Point mutations in a minibinder against an Agaricales CoA-binding domain-containing protein

Target, a CoA-binding domain-containing protein from Agaricales (possibly one domain of it): MTVTTSAMEKQEKFLASPFFAVVGVSNDESKWASKVLKWYKDRHLPVTPVHAREKEIQGMRTVRSISDLPNPSQTSISIITAPYVTLSILKQAKGLNVPAIWLQPGSEDELVIKYITENSLSDRVLYGGPCILKEGPRIVNQQLFEETYKHWAM

Starting minibinder: NKLLPELMRVFKEILEFMENNPDSEEDEEELEDKAARLLRIMLKMMKMMSPEKRKRGKKSMKRIANMIREVAKNSGGASEELEELMEELLQ

Co-folded model of the target and the binder:
């Protein structure tokens, strides 16, 4: 039996990333994606909203695509888009060697999942239901606990 | 150095509390007491730090304050005492 990366391990790896981006967000605060971006902002995690046209979302400067991120290979991406858009983003992310990707509920369909499995992305992509708003706080708080020990022990 | 073990113990208690029972009035008072104790220990330790170490720790202090505000939001918001402690910490 090959050892596969558990969902918890993928969530921990994702949230340990030095930089984050959110794709699918707009200035409509009622939308799911806006709540995800605010979740990052409220925790002071280094996050960039991705939007093709808006220059600023929630007081943060945007980039037009994930290829415009300063360090794509060090940036892990939350995706909240319709599945056909998700597929396009995954193709770009693969080419940019994005280290971890979190698909929020509703962002994938059978074609997206097929792409993930056929392109050896299963270890880097969270899909199938986990929500960062539900799963993320505990992991981030544990990381903060560990960081606090390291910093204040010195 | 005795403050660091106590800091980490109280921090762990808060994390465990958040995972188990966030919703009762008794839980709210207990959480308030733990949060206030955490902040007081942090303030005491911060005042013993060099300016350089304080600057390096500012990000983690902001994140801890935000964690406390998030938890307090579920119980009607942070008390005047907690807000005063957080403000002093982040000066």
């Amino acid at each position: 039996m090959t050892v596969t990366t558990s969902a918890m391990e993928k969530q921990e790896k994702f949230l340990a990333s030095p930089f984050f981006a959110v794709v699918g967000v707009s200035n409509d605060e009622s939308k799911w994606a806006s709540k995800v971006l605010k979740w990052y902002k409220d925790r002071h995690l280094p996050v960039t909203p991705v939007h093709a046209r808006e220059k600023e979302i929630q007081g943060m400067r945007t980039v037009r695509s994930i290829s415009d991120l300063p360090n794509p290979s060090q940036t892990s991406i939350s995706i909240i888009t319709a599945p056909y858009v998700t597929l396009s983003i995954l193709k770009q992310a693969k080419g940019l060697n994005v280290p971890a990707i979190w698909l929020q509920p509703g962002s994938e369909d059978e074609l997206v999942i097929k792409y993930i499995t056929e392109n050896s992305l299963s270890d880097r992509v969270l899909y199938g239901g986990p929500c960062i708003l539900k799963e993320g706080p505990r992991i981030v708080n544990q990381q903060l606990f560990e960081e606090t020990y390291k910093h204040w022990a010195m | 150095n005795k403050l660091l073990p106590e800091l980490m113990r109280v921090f762990k208690e808060i994390l465990e509390f958040m995972e188990n029972n966030p919703d009762s009035e008794e839980d709210e008072e207990e959480l308030e007491d733990k949060a206030a104790r955490l902040l007081r220990i942090m303030l005491k330790m911060m005042k013993m730090m060099s300016p350089e170490k304080r600057k390096r720790g500012k990000k983690s202090m902001k994140r801890i304050a935000n964690m406390i505000r998030e938890v307090a939001k579920n119980s009607g918001g942070a008390s005047e005492e907690l807000e005063e402690l957080m403000e002093e910490l982040l000066q």

All structures and binding effects described here were predicted computationally, not measured.

The first variant made p.Lys62Glu in the starting design, the initial reference. Binder Lys62, in helix 3, had no consistent target contact. With glutamate introduced, predicted binding held about steady, and the reference stayed. Glu62 only grazed target His44, which probably explained why reversing the charge mattered little.

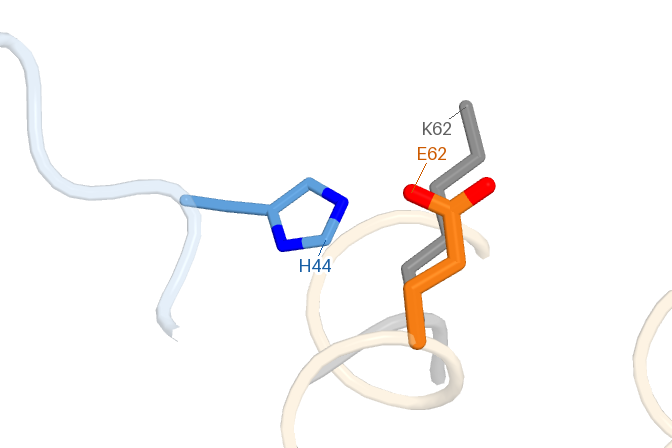
Mutation p.Lys62Glu, with the old side chain in gray, the new one in orange and target His44 in blue. Only one of the repeated predictions is pictured each time, with dashes for its possible hydrogen bonds; a bond that most other predictions lack is treated as absent in the text.

Next, p.Ile64Ala shortened a helix 3 residue that rested on target Leu144. Carrying it, the binder formed a far weaker predicted interaction than the reference, and the mutation was dropped. The complex could not be modelled reliably. Isoleucine's hydrophobic bulk may have supported the interface, the binder's fold or both.

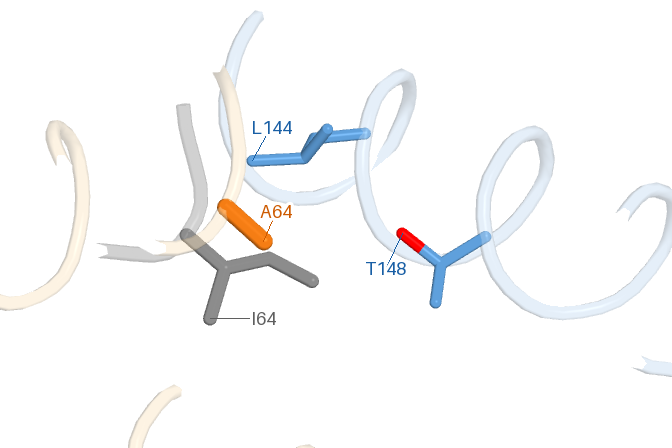
Mutation p.Ile64Ala with target Leu144 and Thr148.

In p.Asn66Ala, also in helix 3, the original asparagine hydrogen-bonded to target His44 and the backbone of target Asp42. The mutation appeared to improve predicted binding, and this variant became the reference. Ala66 only brushed those residues. Asparagine's hydrogen bonds may not have repaid the cost of shedding water, or a smaller residue may simply have fitted better.

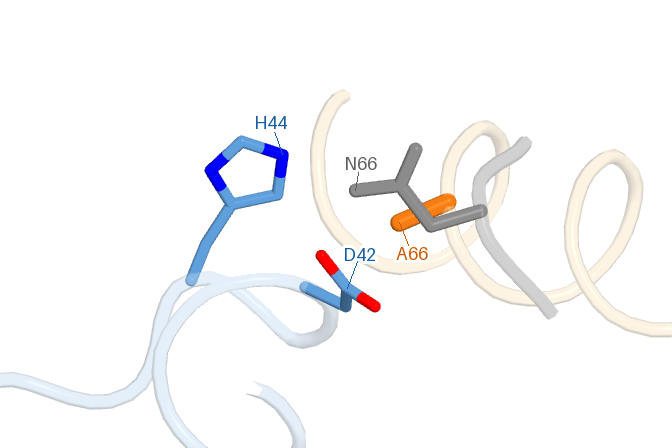
Mutation p.Asn66Ala with target Asp42 and His44.

The pair p.Met45Gln and p.Ala66Glu replaced a helix 2 methionine lying against target Trp152 and the new alanine beside target Asp42 and His44. With these made, binding was predicted to be much poorer, and neither was kept. Gln45 still met Trp152, and Glu66 remained in marginal contact. A polar amide against the aromatic ring, or a negative charge near Asp42, could have been responsible.

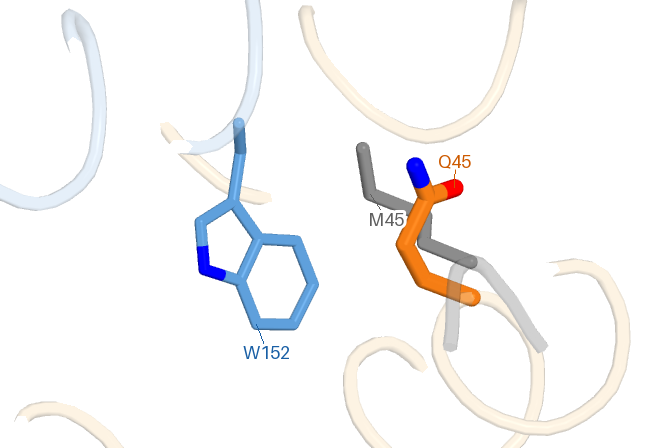
Mutation p.Met45Gln with target Trp152.

In helix 1, p.Met8Glu came with p.Glu19Asp. Met8 had leaned on target Phe145 and Tyr149, while Glu19 formed a salt bridge with target Arg138. The pair basically left predicted binding as it was and was not adopted. Glu8 retained the aromatic contacts, whereas the shorter Asp19 lost the bridge, suggesting that neither the methionine nor that bridge was essential.

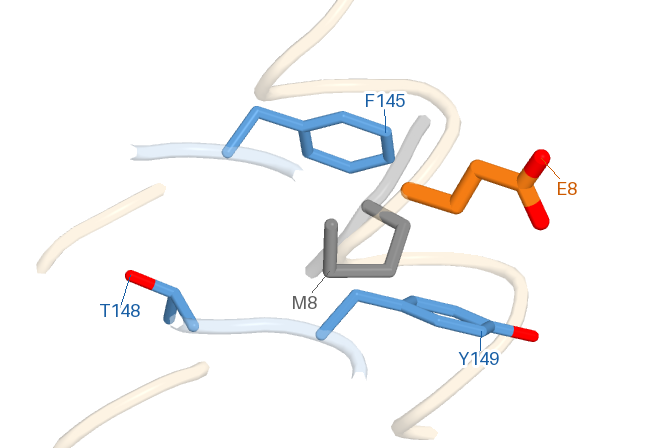
Mutation p.Met8Glu with target Phe145, Thr148 and Tyr149.

Another variant combined p.Phe11Ile and p.Lys62Asn. Phe11, in helix 1, sat against target Leu144, Phe145 and Thr148, and Lys62 now skimmed target His44. Introducing both gave much looser predicted binding, so the reference stood. Ile11 no longer reached Leu144, while Asn62 stayed peripheral. Since position 62 had tolerated glutamate, losing the aromatic ring seemed the likelier cause, although it was not tested alone.

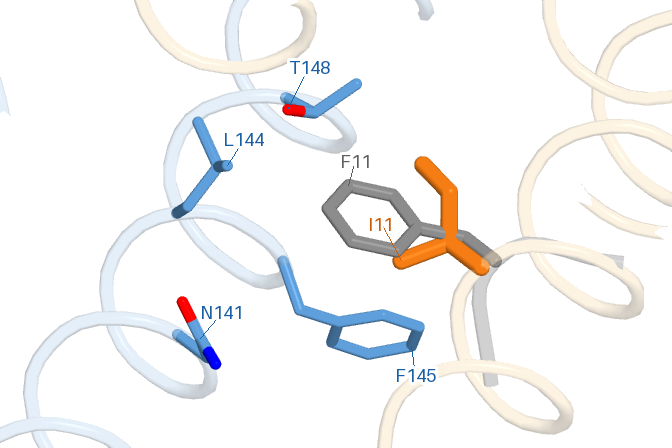
Mutation p.Phe11Ile with target Asn141, Leu144, Phe145 and Thr148.

Mutation p.Met8Glu then returned with p.Met45Trp, replacing the methionines that touched target Phe145 and Tyr149, and target Trp152, respectively. The binder carrying them had a far weaker modelled interaction than the reference and was set aside. No dependable bound structure emerged. The earlier tolerance of Glu8 pointed, without proof, to tryptophan being too bulky at position 45.

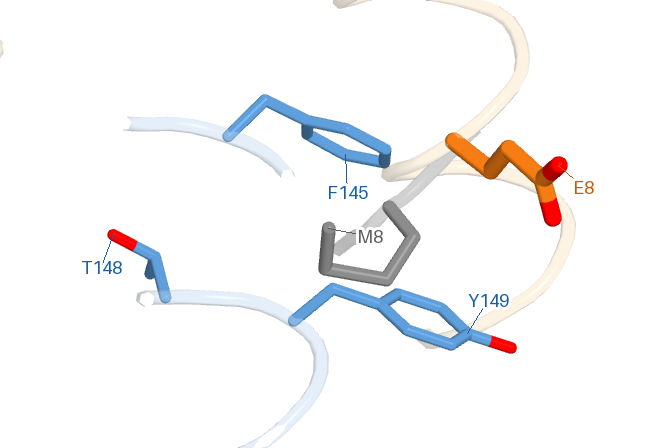
Mutation p.Met8Glu with target Phe145, Thr148 and Tyr149.

Mutations p.Lys59Arg and p.Ser60Leu changed neighbors in helix 3. Lys59 had no regular target partner, and Ser60 scarcely reached target Leu144 and Trp152. Together they appeared to improve computed binding, and both joined Ala66 in the reference. Arg59 hydrogen-bonded to the backbone of target His44, and Leu60 settled against target Glu147 and His151. Binder Met49 also gained contact with His151. The added nonpolar surface, the hydrogen bond or both may have helped.

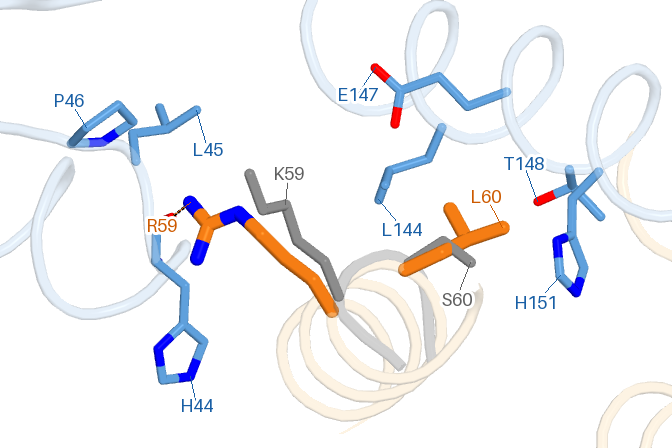
Mutations p.Ser60Leu and p.Lys59Arg with target residues including His44, Leu144, Glu147 and His151.

The next pair was p.Leu15Phe and p.Lys53Leu. Leu15, in helix 1, contacted target Asn141 and Phe145. Lys53, in helix 3, lay along target His151 and hydrogen-bonded to the target backbone there and at Met154. With both replaced, binding was expected to be far poorer, and the pair was dropped. Phe15 kept leucine's partners, but Leu53 lost the hydrogen bonds and hardly touched His151. That loss was a plausible cause, as was crowding by Phe15, since binder Lys12 also lost contact with Phe145.

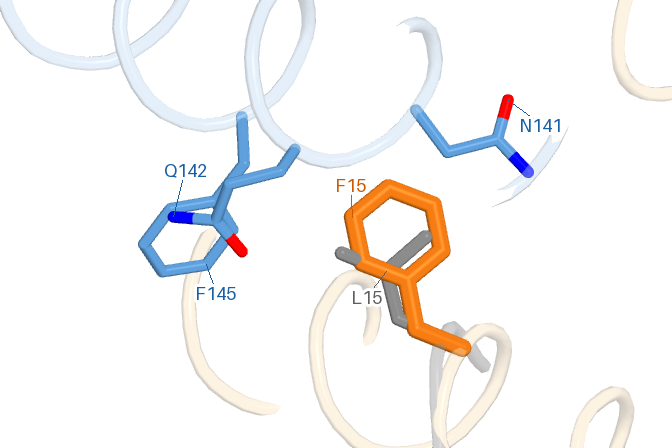
Mutation p.Leu15Phe with target Asn141, Gln142 and Phe145.

Mutation p.Phe11Met, at the site facing target Leu144, Phe145 and Thr148, was paired with p.Glu70Tyr. Glu70, in helix 3, formed a salt bridge with target Arg43 but lay near the like-charged target Asp42. Their net effect was to reduce predicted binding, so neither was retained. Met11 preserved phenylalanine's contacts, while Tyr70 rested on Asp42 and gave up Arg43. A flexible chain may have substituted poorly for the flat ring, or leaving Arg43 may have been costly.

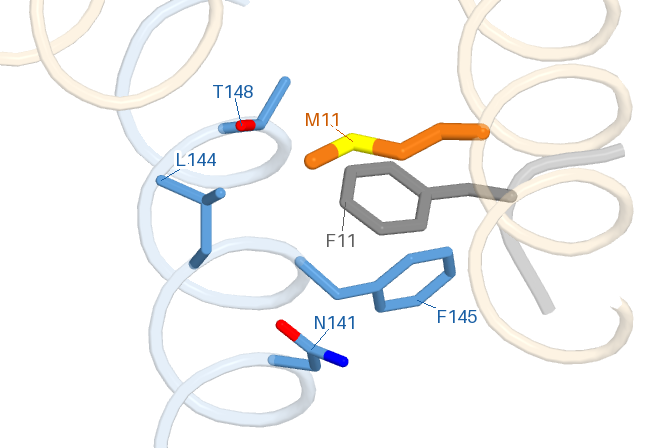
Mutation p.Phe11Met with target Asn141, Leu144, Phe145 and Thr148.

On its own, p.Met8Ser shrank a residue that by then touched target Phe145, Thr148 and Tyr149. With serine introduced, modelled binding stayed roughly level, and the reference was unchanged. Ser8 still met the aromatic residues, and binder Ile64 picked up target Leu144 and Thr148. Position 8 apparently did not need a large hydrophobic side chain.

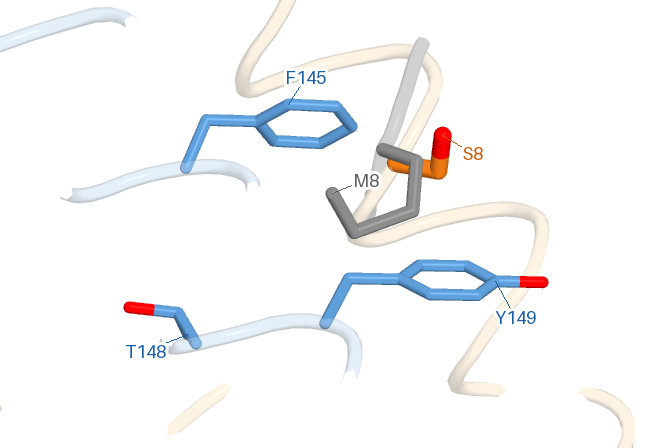
Mutation p.Met8Ser with target Phe145, Thr148 and Tyr149.

Mutations p.Phe11Trp and p.Met49Leu altered the ring on target Leu144, Phe145 and Thr148 and a loop methionine on target His151 and Trp152. Carrying both, the binder formed a weaker predicted interaction than the reference, which stayed in place. Trp11 held the same partners, but Leu49 lost His151 and binder Leu7 lost Trp152. The larger ring may have shifted helix 1, or leucine may have lacked methionine's reach.

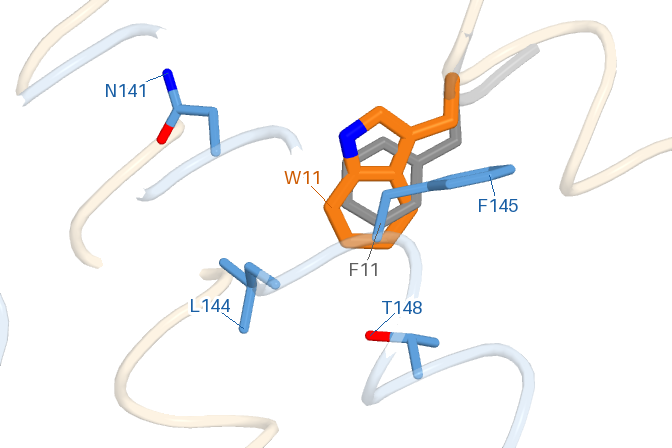
Mutation p.Phe11Trp with target Asn141, Leu144, Phe145 and Thr148.

Two helix 3 charges were reversed by p.Lys53Asp and p.Arg63Glu. Lys53 hydrogen-bonded to the target backbone at His151 and Met154. Arg63 did so at target Arg43, besides touching target Leu144 and forming a salt bridge with target Glu147. The pair appeared to impair predicted binding severely and was discarded. The binder could not be placed with confidence, so new contacts were unknown. Carboxylates presumably could not replace these hydrogen-bond donors, and Glu63 may have repelled Glu147.

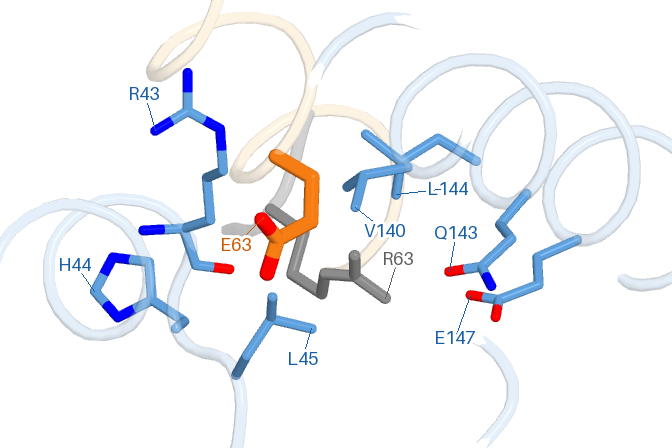
Mutation p.Arg63Glu, overlaid on the reference's pose, with target residues including Arg43, Leu144 and Glu147.

Mutation p.Asp33Gly came with p.Glu70Val. Asp33, in helix 2, had no persistent target contact, while Glu70 paired with target Arg43 close to target Asp42. With these made, binding was predicted to be better, and both entered the reference. Gly33 also lacked a regular partner, but Val70 packed against Asp42 and Arg43. Binder Arg63 gained target Leu45 and lost its salt bridge, and binder Arg59 lost its hydrogen bond. Valine may have relieved repulsion while, unlike tyrosine, staying against Arg43, though a contribution from Gly33 could not be excluded.

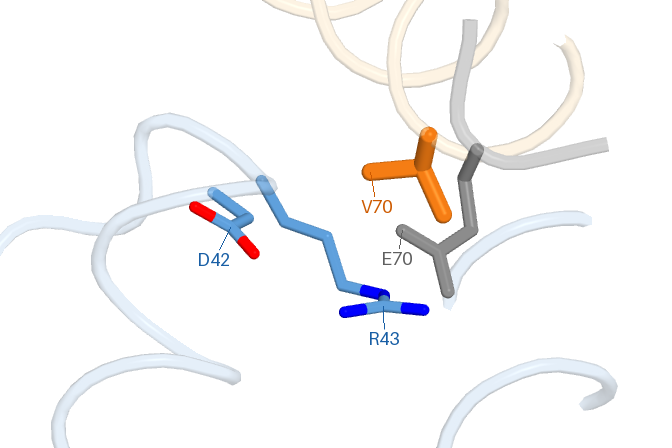
Mutation p.Glu70Val with target Asp42 and Arg43.

Mutations p.Met45Phe and p.Ala66Leu enlarged residues resting on target Trp152 and Arg43, respectively. What they did was sharply reduce predicted binding, and neither was carried forward. Phe45 stayed on Trp152, but Leu66 met target His44 instead of Arg43. Binder Arg63 lost its hydrogen bond to the target backbone, and binder Val70 lost target Asp42. Extra bulk at either site may have disturbed the fit.

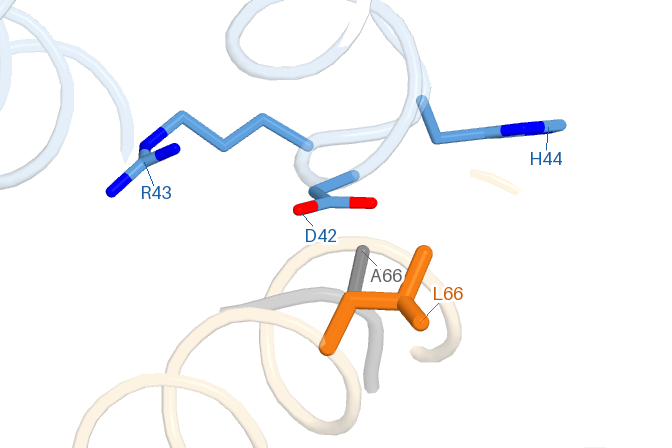
Mutation p.Ala66Leu with target Asp42, Arg43 and His44.

In helix 1, p.Leu4Phe accompanied p.Leu15Ile. Leu4 touched target Tyr149, Trp152 and Ala153, and Leu15 touched target Asn141 and Phe145. Introducing them gave essentially steady predicted binding, and the reference was retained. Both new residues kept the same partners, suggesting that these sites allowed some variety in hydrophobic shape.

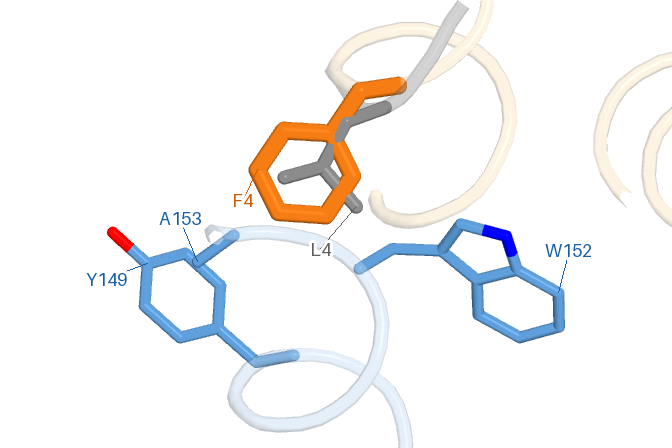
Mutation p.Leu4Phe with target Tyr149, Trp152 and Ala153.

The best design overall carried p.Asp33Gly, p.Lys59Arg, p.Ser60Leu, p.Asn66Ala and p.Glu70Val. Its interface was modelled with confidence, and its predicted binding was far better than that of the starting design.

Final minibinder: NKLLPELMRVFKEILEFMENNPDSEEDEEELEGKAARLLRIMLKMMKMMSPEKRKRGKRLMKRIAAMIRVVAKNSGGASEELEELMEELLQ

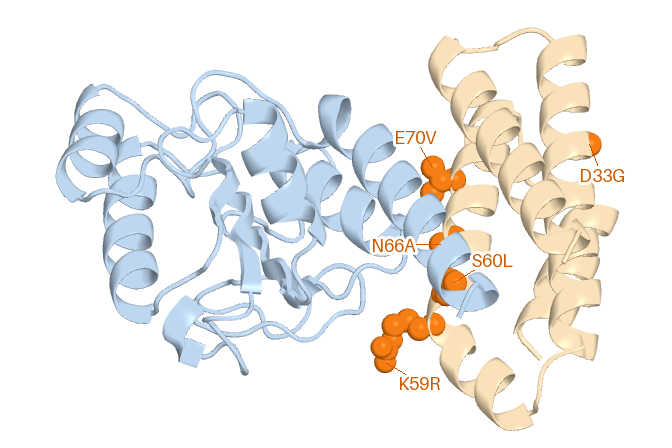
The final complex, with the target in pale blue, the binder in pale orange and side chains that differ from the start as orange spheres.

Taken together, the predictions favored hydrophobic cover for the target helix bearing Leu144, Phe145, Thr148, Tyr149 and Trp152. On the binder, that meant phenylalanine at 11, methionine at 45 and 49, and isoleucine rather than alanine at 64. Positions 4 and 15 accepted other hydrophobic residues, and 8 tolerated polar ones. Near target Glu147, His151 and Met154, the preferred binder residues were leucine at 60 and a hydrogen-bond-donating lysine at 53.

Facing target Asp42 to Leu45, the predictions favored binder arginines at 59 and 63, with compact nonpolar residues beside them: alanine at 66 and valine at 70. They argued against acidic residues at 53 and 63, larger side chains at 66, and replacing binder Phe11 or Met45. Of these preferences, only those for Ile64 over alanine and Ala66 over asparagine, and the tolerance of Ser8, came from single mutations. The rest were inferred from pairs.